The starting design was an 87-residue helical minibinder, modelled with its second helix lying across a largely helical face of its target, the cytotoxic translational repressor of a toxin-antitoxin stability system from Deinococcales.

Target sequence: MSAVRLDLNVPTFQRDLFALEKAERHAVLNTLARLHRLDWETLYRAPGLNWEKVHAQAGPGGETLYTLRVSQKSRLLCTRTGDTLHCISIHPDHDSAYGR

Starting binder sequence: MSEAERLRRRAEELLEELLEAARRAGDAEAIMTLLSAEAAFNYAFNGYPREAKRRLEIAVDDFPDLKEKHGELYEVVKRYIEAKLRQ

From helix 2, binder residues I31, M32 and L35 covered a patch that included target L8, L29, L32, A33 and H36, while binder N42 and Y43 met target N9 and Q14. Helix 1 reached target H36, and helix 3 and the following loop lay against target F18, K22, R25, H26 and L29. All structures and outcomes here came from computation, and none was measured in an experiment. Each mutant carried substitutions in the binder and was compared with its parent, the best design up to that point.

The first mutant, N46W, replaced a helix 2 asparagine that only grazed target P11 and Q14. The predicted effect was negative. The mutant could not be placed reliably on the target, so its contacts were unknown, but a bulky indole may have been hard to fit where a small polar amide had been.

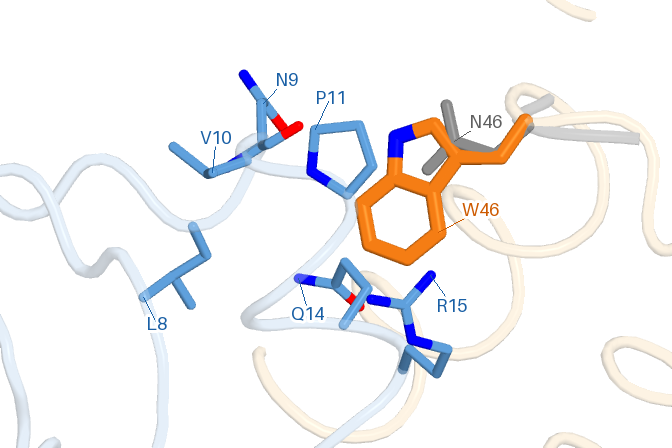
N46W near target N9, P11 and Q14, with the old side chain in gray, the new one in orange and target residues in blue. Here and below, any dashes link polar atoms that lie close in one sampled model; the text goes by what most predictions agree on, which may be fewer bonds.

R23W/M32T/A39T altered two helices. On helix 1, R23 rested against target H36 and hydrogen-bonded to its backbone; on helix 2, M32 lay on target L29 and N30, and A39 brushed target Q14 and L17. Together the substitutions were expected to hurt. No dependable complex emerged. Losing the arginine's hydrogen bond or putting two β-branched threonines into a helix could each have contributed.

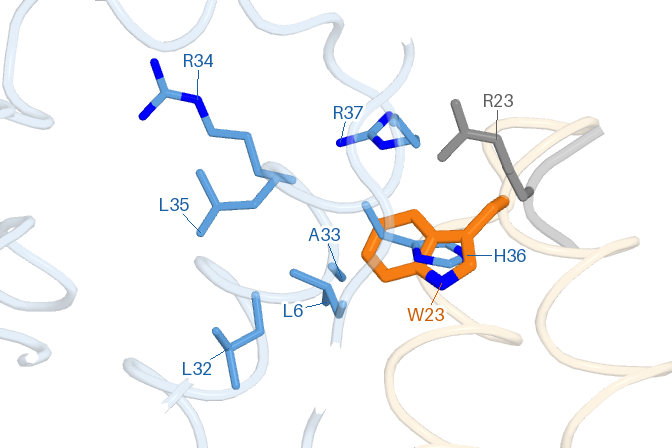
R23W beside target L32, A33, H36 and R37.

L35M exchanged the helix 2 leucine that sat against target L8 and L32 for methionine. This was expected to hurt, and the binding arrangement became uncertain. Both side chains are hydrophobic, so the site probably also depended on shape, which a slender, flexible methionine holds less firmly.

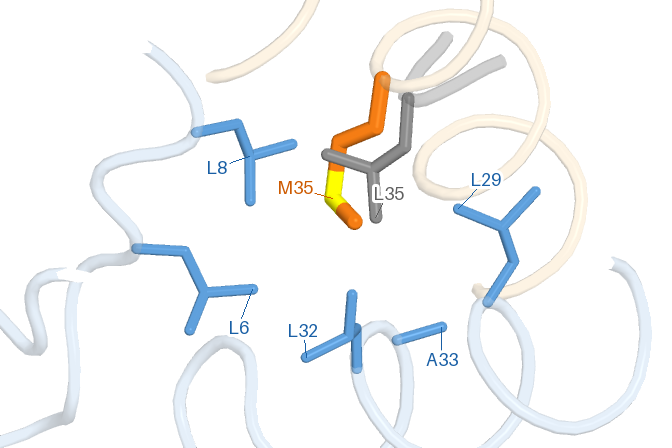
L35M among target L6, L8, L29 and L32.

L19T/A39H/R55Y made one substitution in each helix. L19 had lightly touched target H36, A39 had skimmed target Q14 and L17, and R55 had leaned on target F18. The combination had a negative predicted effect and gave no trustworthy placement. Histidine may have crowded the space over the alanine, although its part could not be separated from the others.

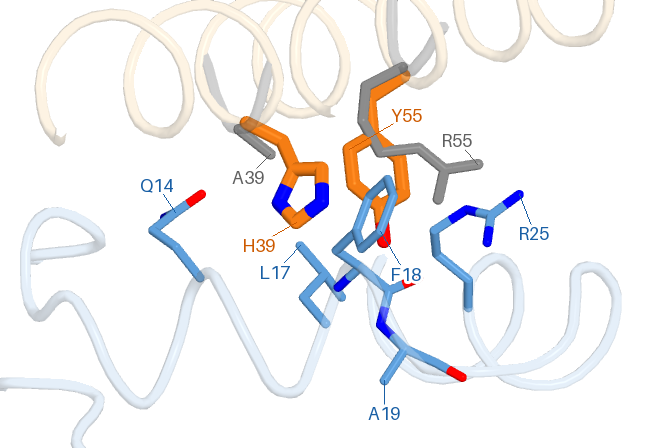
A39H and R55Y with target Q14, L17, F18 and R25.

R23E reversed the charge of the helix 1 residue that bonded to the backbone of target H36. The substitution was expected to hurt. The new contacts could not be established, but glutamate is shorter than arginine and cannot donate a hydrogen bond to a backbone carbonyl, which offered a plausible reason.

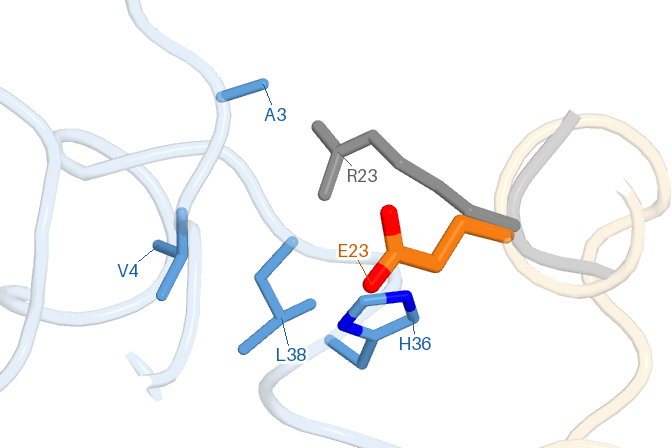
R23E near target A3, V4, H36 and L38.

In E20F/E51D/F63N, the two glutamates, on helices 1 and 3, had no consistent target partner, whereas the loop residue F63 covered target H26 and L29. The predicted effect was negative, with no well-defined complex. Trading a contacting aromatic ring for a small amide was the likeliest cause, though it was never tested alone.

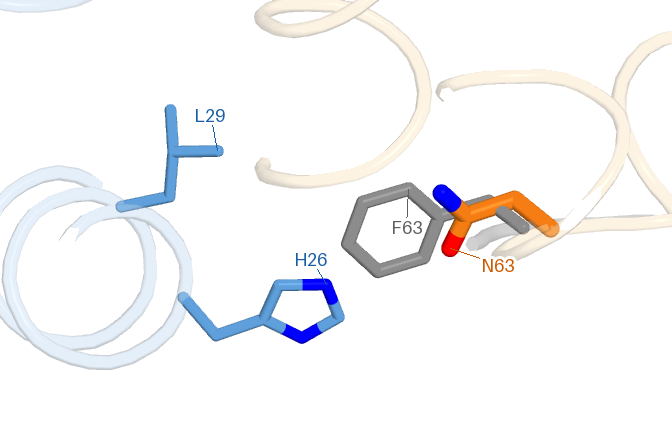
F63N opposite target H26 and L29.

E20K/I31V/M32L combined a charge reversal outside the contact surface with two conservative substitutions on helix 2. I31 had nestled against target A33, H36 and R37, and M32 against target L29 and N30. The set was expected to hurt, and its position on the target was unresolved. Shortening two neighboring side chains may have loosened their fit, but the lysine could also have mattered.

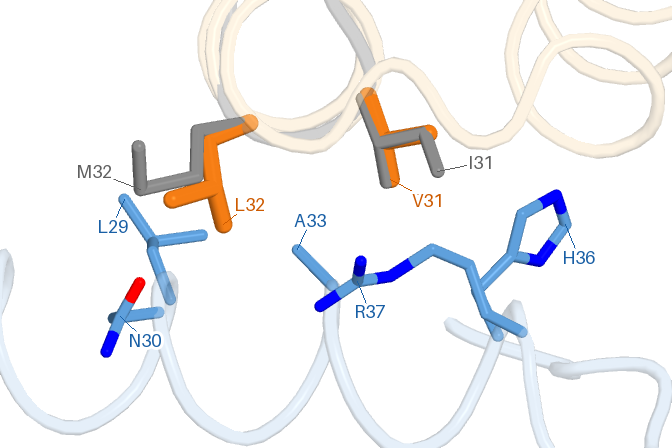
I31V and M32L with target L29, N30, A33, H36 and R37.

L35F put an aromatic ring in place of the helix 2 leucine touching target L8 and L32. The predicted effect was strongly positive. Phenylalanine kept both partners and also reached target L6 and H36. Considered alongside L35M, this suggested that the leucine-rich patch suited a broad, rigid hydrophobic group able to span it. The L35F mutant became the parent.

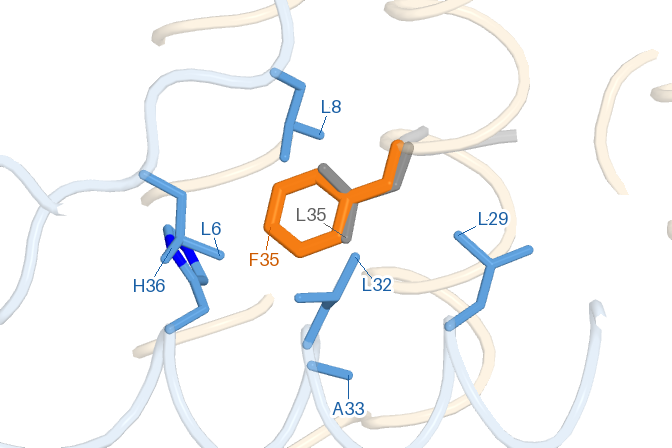
L35F among target L6, L8, L32 and H36.

On this background, M32Q placed a polar amide where the helix 2 methionine met target L29 and N30. It was expected to hurt considerably. Glutamine lay against the same two residues, so the contacts did not explain the size of the loss. A less hydrophobic surface over target L29 may have been a cost in this particular sequence.

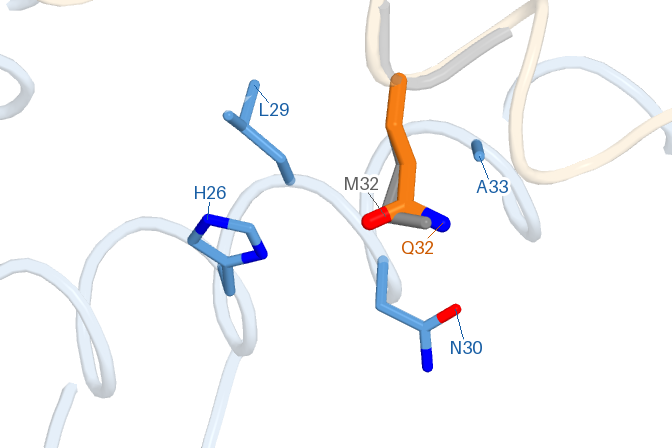
M32Q beside target H26, L29, N30 and A33.

G26E/F35N/E38V changed a loop glycine just touching target R37, the phenylalanine spanning target L6, L8, L32 and H36, and a helix 2 glutamate at the edge of target L8. A large negative effect was predicted, and no reliable arrangement was found. A small polar asparagine would be a poor match for the target's leucines, though the other substitutions might have added to the loss.

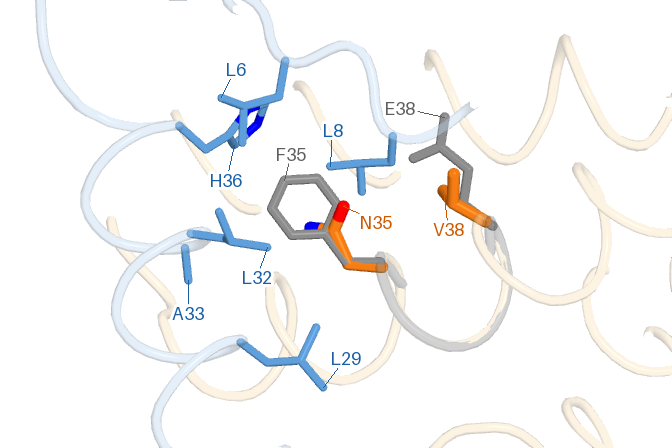
F35N and E38V with target L6, L8, L32 and H36.

Next came L19N/A28Y/D62W. In the parent, L19 on helix 1 made a backbone hydrogen bond to target H36, A28 on helix 2 grazed target N30, A33 and R37, and D62 on helix 3 formed a salt bridge with target R25. These substitutions were expected to hurt badly. The modelled complex was too uncertain to interpret. Tryptophan could not preserve the salt bridge, tyrosine might have lacked room, and asparagine might have weakened helix 1.

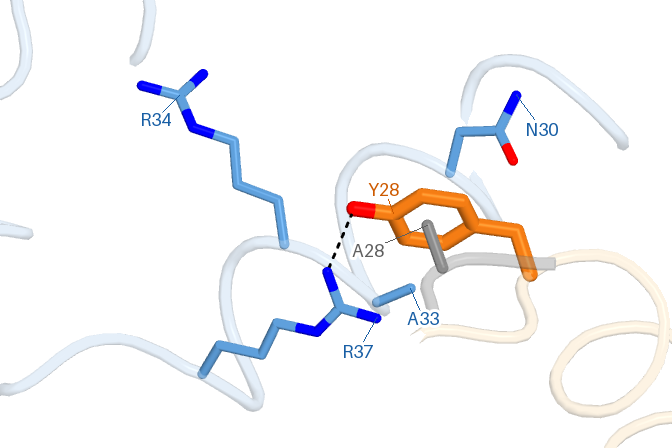
A28Y near target N30, A33, R34 and R37.

E29Q removed the charge from a helix 2 residue with no lasting target contact. Its predicted effect was negative. Glutamine found no regular partner either, leaving the result unexplained by direct contacts.

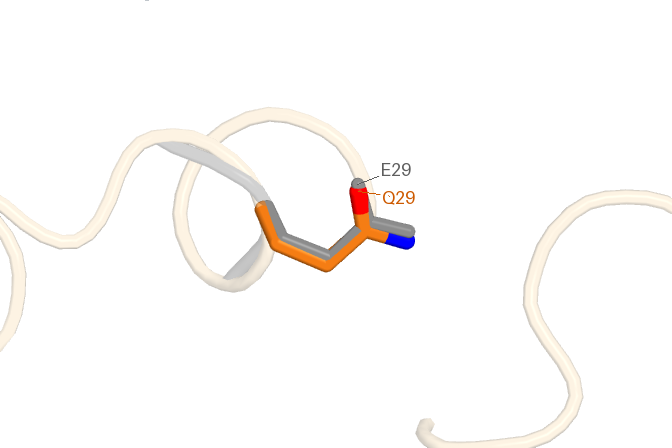
E29Q on the binder, with no target residue close enough to be drawn.

A39Y enlarged a helix 2 alanine that, in this parent, rested on target F18. It was expected to hurt severely, and the binder no longer had a clear position on the target. A methyl group already reached the opposing surface, so a tyrosine probably held the two proteins apart. The earlier mutants with threonine or histidine here agreed with that reading, although both carried other substitutions.

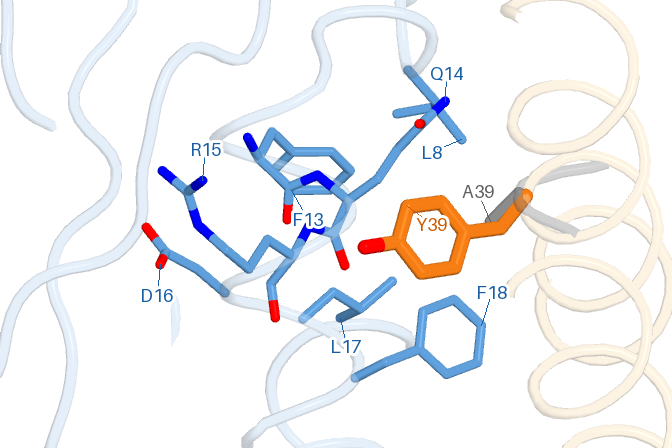
A39Y facing target Q14, L17 and F18.

E12R/M32Q/R55M involved all three helices. E12 had no persistent target contact, M32 lay on target L29 and N30, and R55 lay on target Q14 and F18. The trio was expected to help greatly. R12 just reached target N9, Q32 kept both partners and added a hydrogen bond to target N30, and M55 rested on target F18. Elsewhere, binder N42 gained a hydrogen bond to the backbone of target L8 and a contact with target Q14, while binder Y43 picked up target P11.

Because M32Q alone had been strongly unfavorable in the same parent, the reversal depended on E12R, R55M or both. Methionine plausibly suited the target's aromatic ring better than a charged arginine, and the new contacts along helix 2 suggested a shift in seating that let glutamine use its amide. No single substitution could be credited, and all three passed into the new parent.

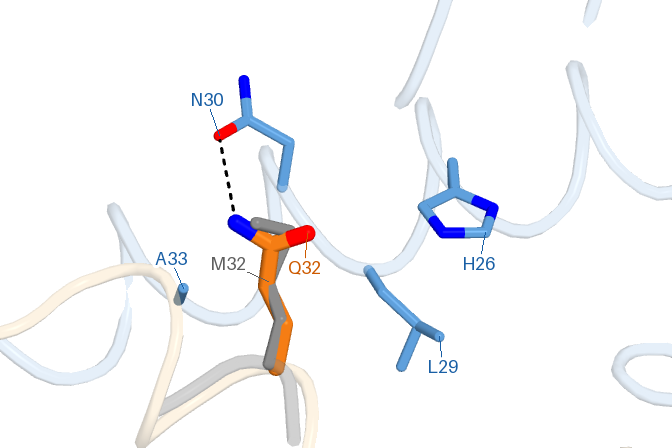
M32Q, as part of E12R/M32Q/R55M, with target H26, L29, N30 and A33.

F63Y added a hydroxyl to the loop phenylalanine lying over target H26 and L29. The predicted effect was essentially neutral. Tyrosine touched the same residues, suggesting that the ring supplied the contact and the hydroxyl added little. The parent kept F63.

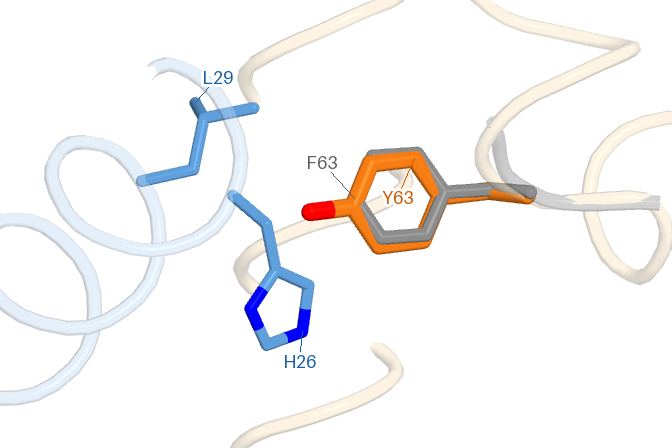
F63Y against target H26 and L29.

D62E lengthened the helix 3 aspartate that paired with target R25 and touched target H26. It was expected to make little difference. Glutamate preserved both interactions, hydrogen-bonded to target H26 and reached target K22, but binder D61 lost its salt bridge to that lysine. The gains and the loss may have cancelled, and D62 was retained.

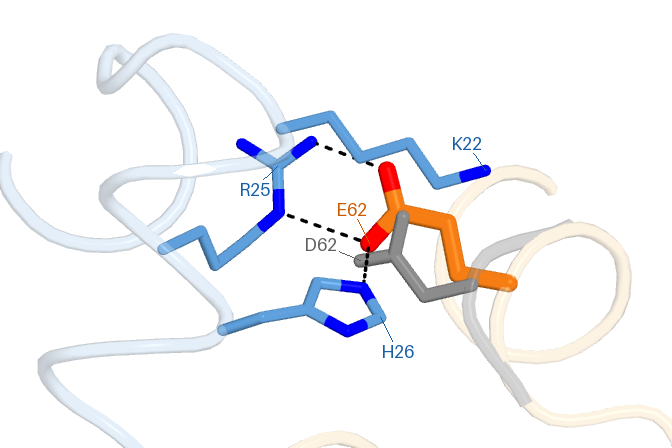
D62E with target K22, R25 and H26.

The best design overall was therefore E12R/M32Q/L35F/R55M, which had a confidently modelled interface and a large predicted advantage over the start.

Final binder sequence: MSEAERLRRRARELLEELLEAARRAGDAEAIQTLFSAEAAFNYAFNGYPREAKRMLEIAVDDFPDLKEKHGELYEVVKRYIEAKLRQ

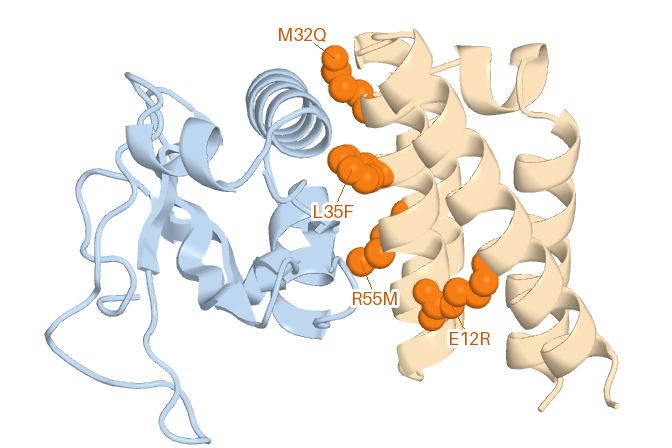
The whole final complex, with the target in pale blue, the binder in pale orange and the side chains of E12R/M32Q/L35F/R55M as orange spheres.

Against this target, the predictions favored a hydrophobic center on binder helix 2, with an aromatic F35 spanning target L6, L8, L32 and H36, and I31 beside it on target A33, H36 and R37. Target F18 was covered by the nonpolar binder residues A40, M55 and I58, and nearby binder position 39 was best left small. Toward the end of helix 2, the amides of N42 and N46 and the backbone of Y43 made hydrogen bonds in the region of target L8, N9 and Q14. Glutamine at binder position 32 was favored only in the company of R12 and M55.

Around this center, the preferred design kept L19 and R23 against target H36, acidic side chains at 61 and 62 opposite target K22 and R25, and an aromatic ring at 63 over target H26 and L29. Glutamate at 62 or tyrosine at 63 served about equally well. The predictions disfavored methionine at binder position 35, bulky rings at 39 or 46, an acid at 23 and glutamine at 29, and, on the weaker evidence of combined substitutions, small polar residues in place of the rings at 35 and 63.